The surface this binder covers is a helical face edged by loops. It is rich in acidic side chains, with a small greasy patch at one end and a few arginines set among the acids. A good partner therefore has to offer positive charge, something hydrophobic, and a little negative charge, each in its proper place. The target is a DUF222 domain-containing protein from Mycobacterium marseillense, and the binder is an antibody Fv made of a VH and a VL domain. All structures and binding effects described here were computed; none was measured.

The target sequence: MSTTAQKPEPIGVDDDLGQLDEQVAALKALARLDDVPEGRAYDFGIRWGAALAGRFRRLVHYSCLGVLGEADGRRFQSLCDDLRSVSELIERFDLARPRFTDTPSHPTLR

The starting binder, VH then VL: VH: EVQLQESGPSLVKPSQTLSLTCSVTGDFVFYRRSSWIRKFPGNKLEYMGYIGIDGSTYYHPSLKSRISITRDTSKNQYYLQLNSVTTEDTATYYCARHRKGYWGQGTSVTVSS VL: DIVLTQSPATLSVTPGDSVSLSCRASQSVGRLLHWYQQKSHESPRLLIKYASESVSGIPSRFSGSGSGTDFTLSINSVETEDFGMYFCQQSQQEIYTFGGGTKLEIK

Co-folded model of the target and the binder:
């Protein structure tokens, strides 16, 4: 019986979930302003894109591998629901769109 | 006032690469998604793709093997390359930030021997 | 792909008439449906965004309604400058699509 192959251990899940929750909250706060300076919207869009490309993509990968614990899995699903709930804001601010699966859809990242 | 202007050839031979430039004035090219949209004879519109704020791109799947959208922030321009064109690529091409209400004038491109 | 079906294909009216143009989506797009006008020899112009939100600089006679799969663009008291093509476009899915258009023409 082999014991040599193991799934990756999830790393940094609490921090990733917390930072992404903060990004969603920040988006909602930004949307309440009547006038958003172009530079502020740009800076937010860069942080948002980086959080999706790194933190969220990592969480999606862990979820697809089935290595999230029950509590972290519930928090991850709540985050996904929150991200879906702000789809209109994502479009309004030209933000990067979240990818809820590991399936590639853009050939240009390389 | 934000303005977009397309430039490039009006006639391209089949199998060649179509290359178009969009020049943006009145705003930084990287502040918004920057799109390419084309209109075929018969008034059919196709959303070809965009380059986003962070430089990431999205392409229509039917064009994915042939299309490239890039930008040069120092020149405030973004670009379309469409490889291996056929007569089916004959269209008017627009650069646009279409939900911000900014469109170029459009450039008519004919693919013909 | 989400298919947007616009009807009628052509609508012939007299200036002063009020009209409604239909756009139906093959699946729900929520409120992520936008309307554009294109007159002869001009680029498209955004009229209505997010189903019903007004756009700065667009006459108030243009209004939009609907959500999900059924959407309407209304023009109260059509003016001669309103004749041209009208397109709907969805942004719910990453593959953005346009409807086939409705031509508004003088009777």
């Amino acid at each position: 019986m082999s014991t040599t192959a193991q799934k990756p251990e999830p790393i940094g899940v609490d921090d990733d979930l917390g930072q992404l929750d903060e990004q969603v909250a920040a988006l909602k706060a930004l949307a309440r302003l009547d006038d958003v300076p172009e530079g502020r919207a740009y800076d937010f869009g860069i942080r948002w894109g980086a959080a999706l490309a790194g933190r969220f993509r990592r969480l999606v990968h862990y979820s697809c591998l089935g290595v999230l614990g029950e509590a972290d899995g519930r928090r991850f699903q709540s985050l996904c629901d929150d991200l879906r709930s702000v789809s209109e804001l994502i479009e309004r601010f030209d933000l990067a769109r979240p990818r809820f699966t590991d399936t590639p859809s853009h050939p240009t990242l390389r | 006032e934000v303005q977009l202007q397309e430039s490039g050839p009006s006639l391209v031979k089949p199998s060649q690469t179509l290359s178009l430039t969009c020049s943006v004035t009145g705003d930084f090219v990287f502040y918004r998604r920057s799109s390419w949209i084309r209109k075929f004879p018969g008034n059919k519109l196709e959303y070809m793709g965009y380059i986003g704020i962070d430089g990431s791109t999205y392409y229509h799947p039917s064009l994915k093997s042939r299309i490239s959208i890039t930008r040069d922030t120092s020149k405030n321009q973004y670009y379309l390359q469409l490889n291996s064109v056929t007569t089916e690529d004959t269209a008017t091409y627009y650069c646009a930030r279409h939900r911000k209400g900014y469109w170029g004038q459009g450039t008519s491109v004919t693919v013909s021997s | 792909d989400i298919v947007l079906t616009q009807s009628p294909a052509t609508l012939s009216v007299t200036p002063g008439d009020s009209v409604s143009l239909s756009c139906r989506a093959s699946q729900s797009v929520g409120r992520l449906l936008h309307w554009y006008q294109q007159k002869s020899h001009e680029s498209p112009r955004l009229l209505i965004k997010y189903a019903s939100e007004s756009v700065s600089g667009i006459p108030s006679r243009f209004s939009g309604s609907g959500s999900g799969t059924d959407f309407t663009l209304s023009i109260n008291s059509v003016e001669t400058e309103d004749f041209g093509m009208y397109f709907c476009q969805q942004s719910q899915q990453e593959i953005y699509t346009f409807g086939g258009g409705t031509k508004l023409e003088i009777k």

Binder residues are numbered straight along each chain. On the target, the acids were E38, E88, E91 and D94, the greasy patch centred on Y42 and I46, and the arginines were R92 and R97. In the starting model, VH F30, Y31 and I53 covered the patch around Y42, VH R32 paired with E38, and VH R33 reached E91 and D94. On the other side, VL Y50 lay against E88 and R92, VL E53 paired with R92, and VL Y96 hydrogen-bonded to E91. Each round below was compared with the parent, meaning the best design up to that point.

The first round tested VH Y58E, in CDR-H2. The call was better, by prediction, and the mutant became the parent. Neither Y58 nor E58 held a lasting contact with the target, but the whole pose shifted. VH I53 now touched G45 and no longer D94, VL Y50 gained a hydrogen bond to E91 and left E88, and VH R33 lost its salt bridge with E91. Gains and losses were mixed, so the contacts do not explain the improvement.

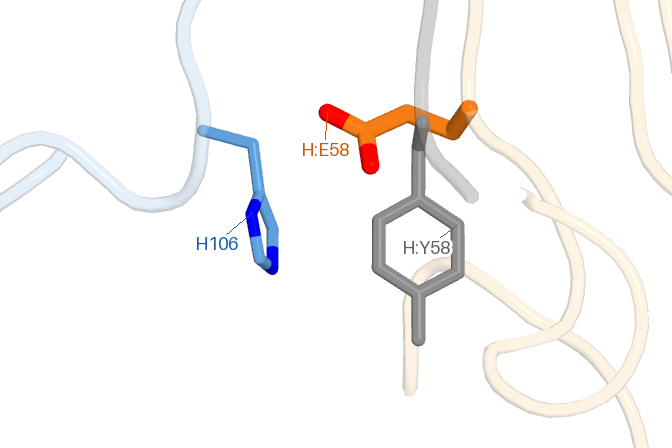
Close-up of VH Y58E, with the old side chain in gray, the new one in orange and target residue H106 in blue. These views use one predicted model apiece and draw its polar contacts as dashes; a bond that most other predictions lack is treated as absent in the text.

With VH D54N, also in CDR-H2, the binder was predicted to bind the target far less avidly, and the parent stayed. D54 had made no lasting contact with the target, and the modelling could not place the N54 variant reliably. With no dependable contacts after the mutation, and none before it, the reason stayed open.

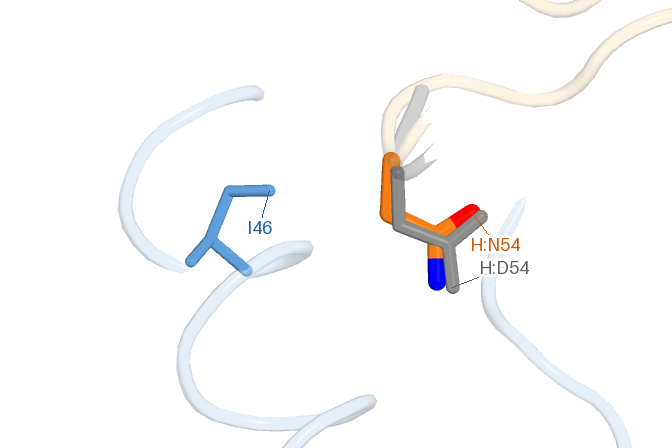
Close-up of VH D54N, the variant laid onto the earlier design's pose, with target residue I46.

With VL E53Q in place, predicted binding fell steeply, so the parent was kept. E53, in CDR-L2, had formed a salt bridge with the target's R92 while sitting near the like-charged E88. Glutamine is similar in size but neutral, so the likely cost was the lost charge pairing with R92. No trustworthy pose came out for the variant, which leaves that as an inference.

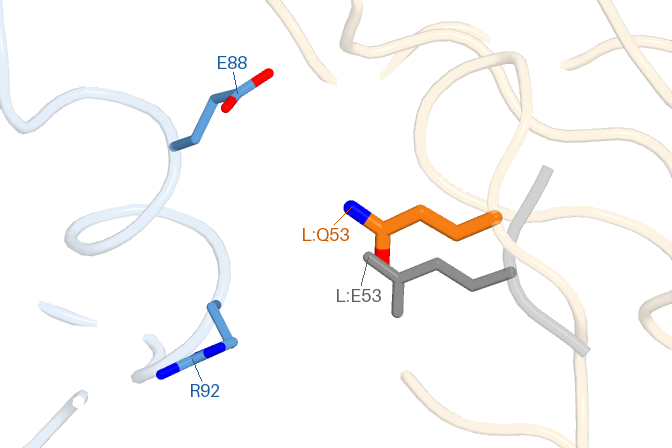
Close-up of VL E53Q, with target residues E88 and R92.

For binding to the target, VH R99W was predicted to be neutral, and the parent did not change. R99, in CDR-H3, had used its side chain to hydrogen-bond to the backbone of R92. W99 gave that up and lay against R92 instead. A broad aromatic surface probably made up for the lost polar contact.

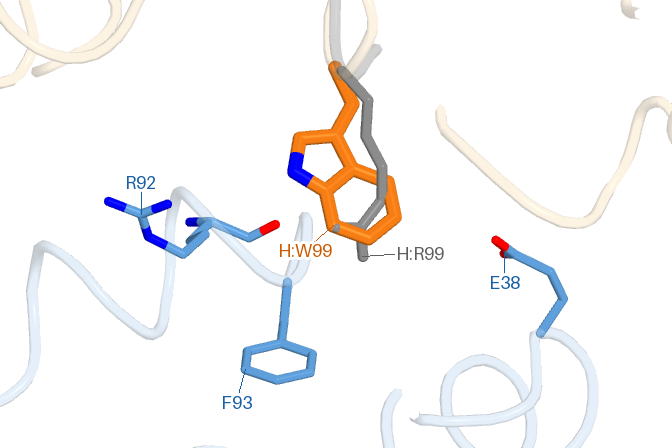
Close-up of VH R99W, with target residues E38, R92 and F93.

Once VH R33H was introduced, the binder became a much weaker one by prediction, and the parent stood. R33, in CDR-H1, had been busy: its side chain formed a salt bridge with D94 and lay against it, while its backbone hydrogen-bonded to the same residue. Histidine is shorter and carries less positive charge, so it was probably a poor substitute beside an acid. The variant's pose was not reliable enough to show what replaced those contacts.

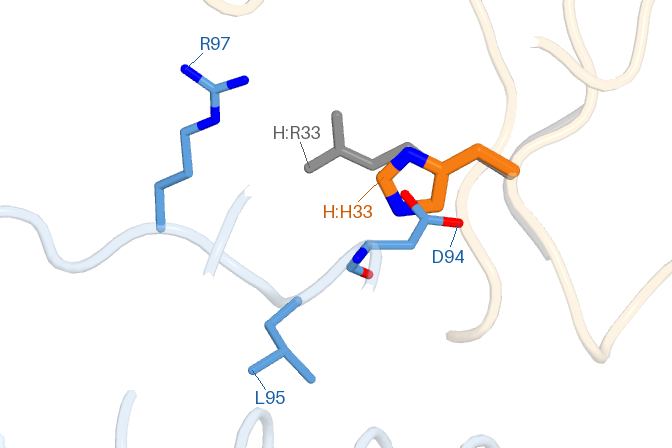
Close-up of VH R33H, the variant laid onto the earlier design's pose, with target residues D94, L95 and R97.

The neighbouring position came next, with VH R32I. The call was far worse, again a prediction, and the parent was unchanged. R32 had held a salt bridge with E38 on the target. Isoleucine cannot pair with an acid, which probably left E38 without its partner, although here too the model gave no dependable placement.

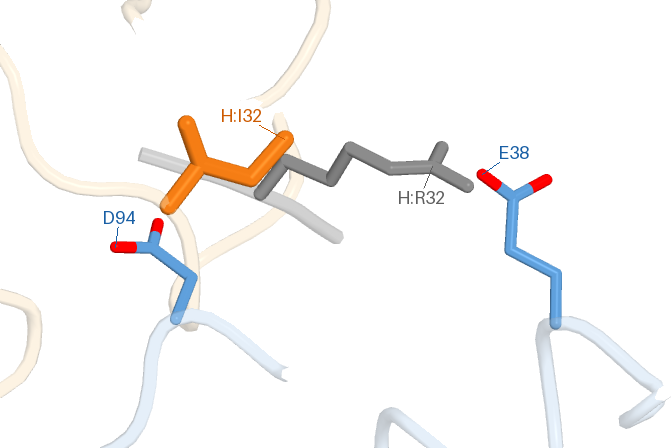
Close-up of VH R32I, with target residues E38 and D94.

With VH I53E, the binder was expected to bind the target far less avidly, and the parent remained. I53, in CDR-H2, had rested on Y42, G45 and I46, the greasiest part of the site. A charged glutamate was probably ill suited to that patch. The variant's own contacts could not be read, since its pose was unreliable.

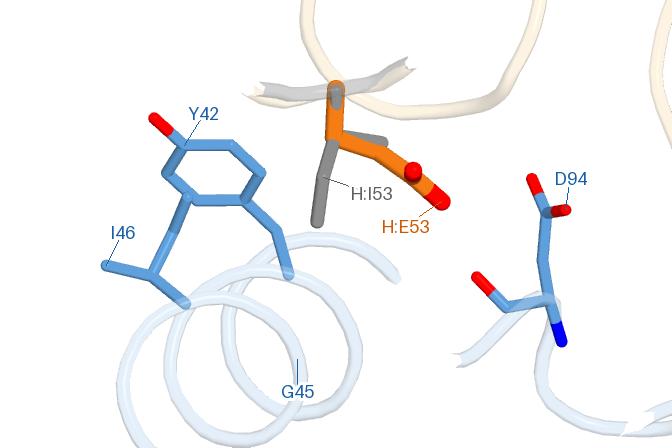
Close-up of VH I53E, the variant laid onto the earlier design's pose, with target residues Y42, G45, I46 and D94.

The next round combined three mutations: VH D54N and VH S56E in CDR-H2, and VL L32M in CDR-L1. With all three in place, predicted binding rose, and the triple mutant became the parent. N54 now made light contact with G45, I46, G49, A50 and A96, and E56 grazed A96, where D54 and S56 had held nothing lasting. VL M32 kept the contact with E91 that L32 had made and added E88. Elsewhere, VH I53 regained D94 but left G45, VL Y50 regained E88, and VH R33 lost its salt bridge with D94. The three were never separated on this parent, so none can take the credit. D54N had done badly by itself on an earlier parent, a warning that a mutation's effect can depend on its background.

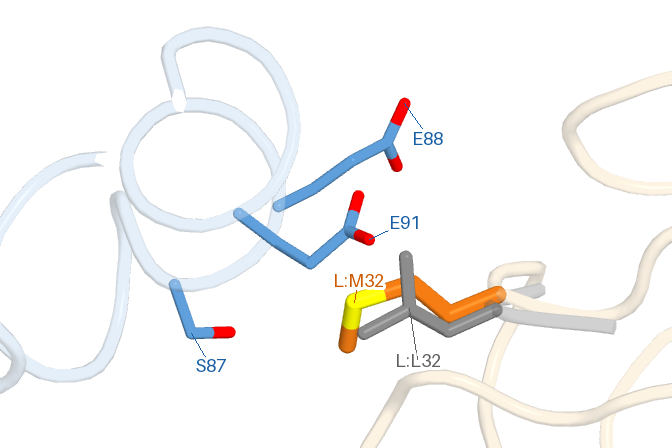
Close-up of VL L32M, with target residues S87, E88 and E91.

Another triple followed: VH F30Y, VL Y50F and VL E94R. For binding to the target, the set was predicted to be neutral, and the parent stayed. VH Y30 touched Y42 just as F30 had. VL F50 kept its contacts with E88, E91 and R92 but lost the hydrogen bond to E91. VL R94, in CDR-L3, gave up an internal salt bridge with VH R99 and sat near it with like charge, while its side chain hydrogen-bonded to the backbone of the target's R97 and P98. Losses and gains may have cancelled, but the combined result cannot show that each change was harmless.

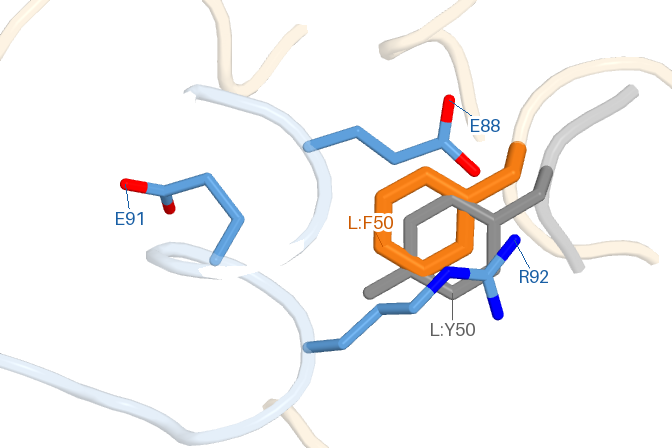
Close-up of VL Y50F, with target residues E88, E91 and R92.

VL E53Q was then tried again, on the newer parent. Once it was introduced, the binder became a weaker one by prediction, and the parent held. This time the variant could be placed with confidence, and Q53 had no lasting contact with the target, whereas E53 had paired with R92. The loss of negative charge again seems the likeliest cause. VH K64 also lost its contact with H106.

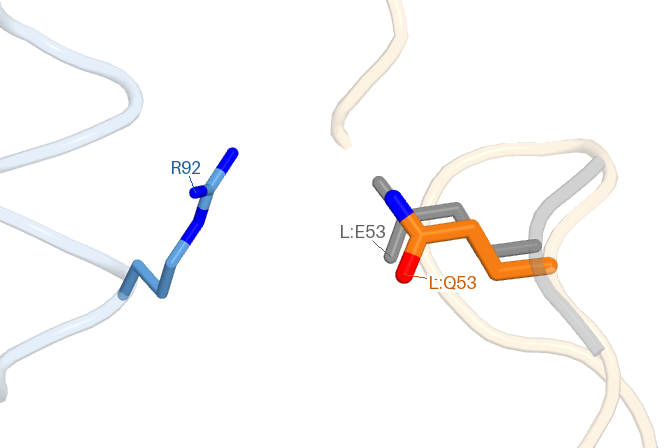
Close-up of VL E53Q, with target residue R92.

VH Y31R, in CDR-H1, came next. The call was no difference, as predicted, so the parent did not move. Y31 had lain against E38, G39 and Y42. R31 kept Y42 and formed a salt bridge with E38, so charge pairing probably replaced some of the lost aromatic contact. Nearby, VH K100 swapped its own salt bridge with E38 for a side-chain hydrogen bond to the backbone of R92.

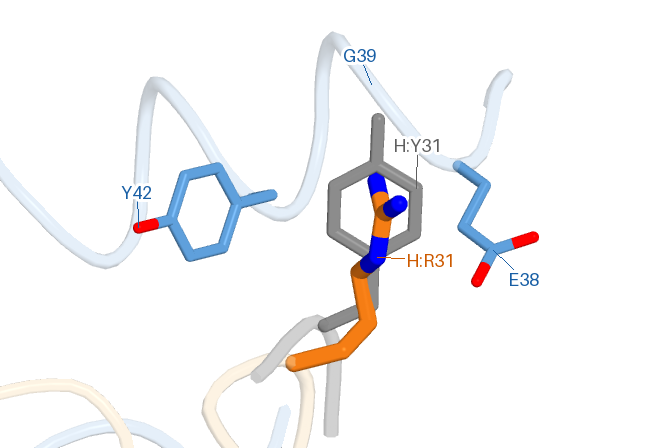
Close-up of VH Y31R, with target residues E38, G39 and Y42.

With VH K100R, in CDR-H3, the binder was predicted to bind the target just as before, and the parent was retained. K100 had formed a salt bridge with E38, and R100 formed the same one. Both side chains are long and positively charged, which fits the level result. The only listed loss was the contact between VH K64 and H106.

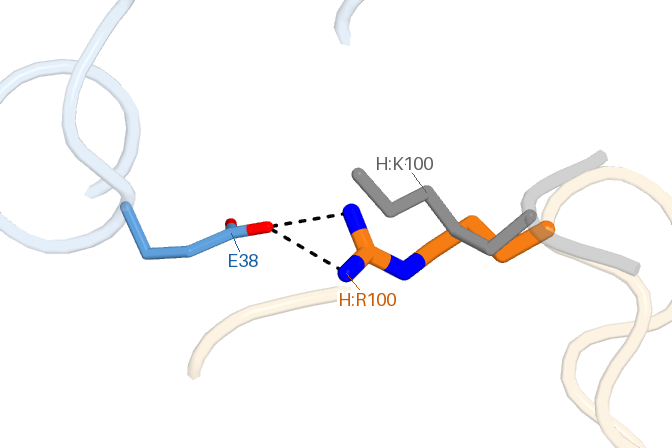
Close-up of VH K100R, with target residue E38.

With VH I53N in place, predicted binding fell, and the parent stayed. I53 had covered Y42, I46 and D94, while N53 kept only Y42. Asparagine is polar and offers less greasy surface, so it probably served this patch poorly.

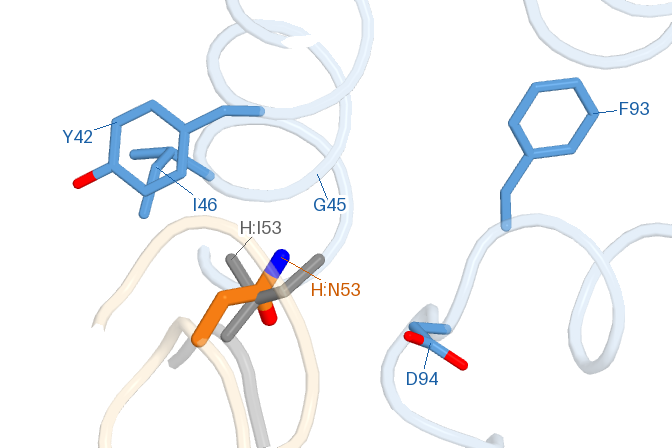
Close-up of VH I53N, with target residues Y42, G45, I46, F93 and D94.

For binding to the target, VL Y50R was predicted to be detrimental, and the parent was kept. Y50, in CDR-L2, had touched E88, E91 and R92 and hydrogen-bonded to E91. R50 did gain a salt bridge with E88, but it also brought like charge close to R92, and VL E53 lost its salt bridge with that same arginine. The new positive charge probably disturbed the pairing at R92.

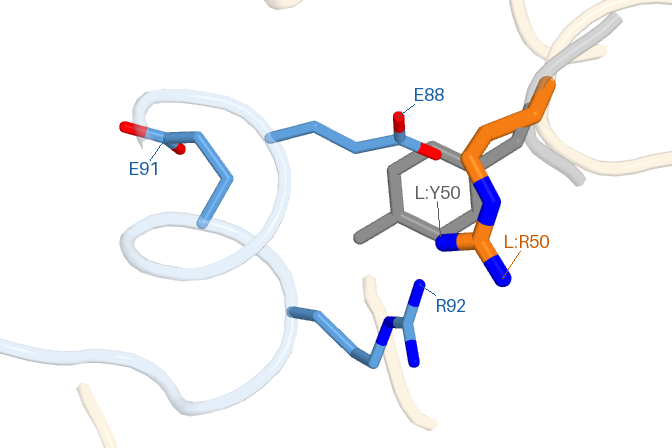
Close-up of VL Y50R, with target residues E88, E91 and R92.

Position 100 of VH was then revisited with K100Y. Once it was introduced, the binder became a tighter one by prediction, and the mutant became the parent. K100 had paired with E38, yet Y100 held no lasting contact with the target at all. VH R33 gained contact with R97, while VL Y50 and VL S91 lost contacts with E91. On paper that looks like a net loss, so the contacts leave the gain unexplained.

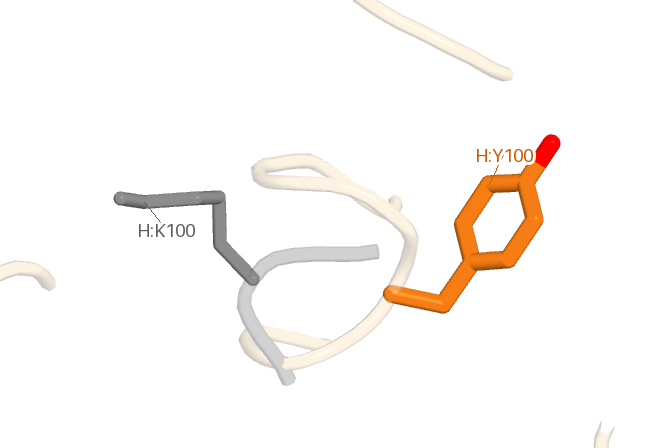
Close-up of VH K100Y, the old binder laid onto the new pose, with no target residue close enough to be drawn.

The last round tested VL Y96R, in CDR-L3. The call was far worse, as a prediction, and the parent stood. Y96 had hydrogen-bonded to E91. An arginine might have been expected to suit that acid, but the target's R97 is also close by, and repulsion from it may have counted against the change. The variant had no reliable pose, so this is a tentative reading.

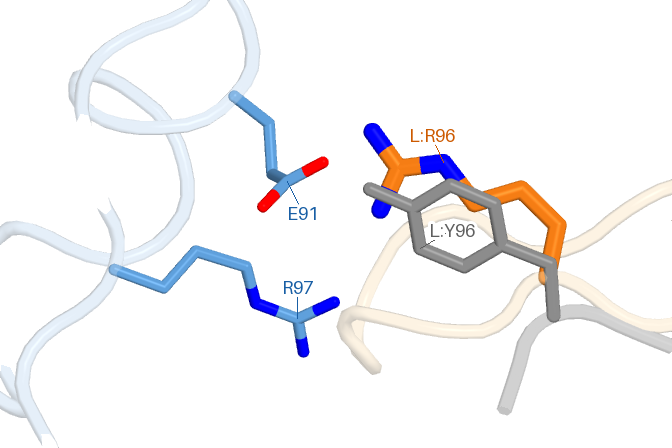
Close-up of VL Y96R, the variant laid onto the earlier design's pose, with target residues E91 and R97.

The best design was therefore the one reached with K100Y. It carried VH D54N, S56E, Y58E and K100Y together with VL L32M, and it was predicted to bind far better than the starting binder.

The final binder, VH then VL: VH: EVQLQESGPSLVKPSQTLSLTCSVTGDFVFYRRSSWIRKFPGNKLEYMGYIGINGETEYHPSLKSRISITRDTSKNQYYLQLNSVTTEDTATYYCARHRYGYWGQGTSVTVSS VL: DIVLTQSPATLSVTPGDSVSLSCRASQSVGRMLHWYQQKSHESPRLLIKYASESVSGIPSRFSGSGSGTDFTLSINSVETEDFGMYFCQQSQQEIYTFGGGTKLEIK

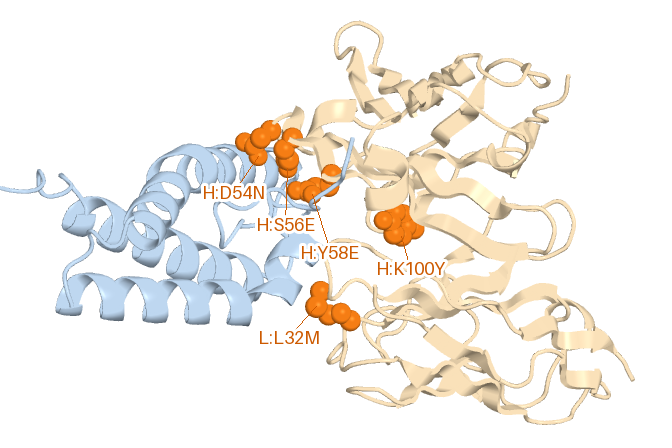
The whole final complex, with the target in pale blue, the binder in pale orange, and the side chains that differ from the start shown as orange spheres.

What did this target want, as far as the predictions go? They favored arginine at VH 32 and 33, facing E38 and the acids E91 and D94; isoleucine and histidine, respectively, did badly there. They favored a greasy side chain at VH 53 over Y42 and I46, where both glutamate and asparagine lost ground. At VL 53 they favored a negative charge for R92, since neutral glutamine was worse on two different parents. VL 50 seemed to want an aromatic ring rather than arginine; phenylalanine was tolerated, though only as part of a group. VL 96 was best left as tyrosine.

Other positions were more forgiving. VH 31 accepted tyrosine or arginine, and VH 99 accepted arginine or tryptophan. At VH 100, lysine and arginine were level and tyrosine was better, even without a contact to account for it. Glutamate at VH 58 also helped for no visible reason. The changes at VH 54, VH 56 and VL 32 helped as a set, and their separate shares remain unknown. The main things to avoid were polar or charged groups over the greasy patch, lost charge pairs at E38, D94 and R92, and extra positive charge placed beside the target's own arginines without checking what it disturbs.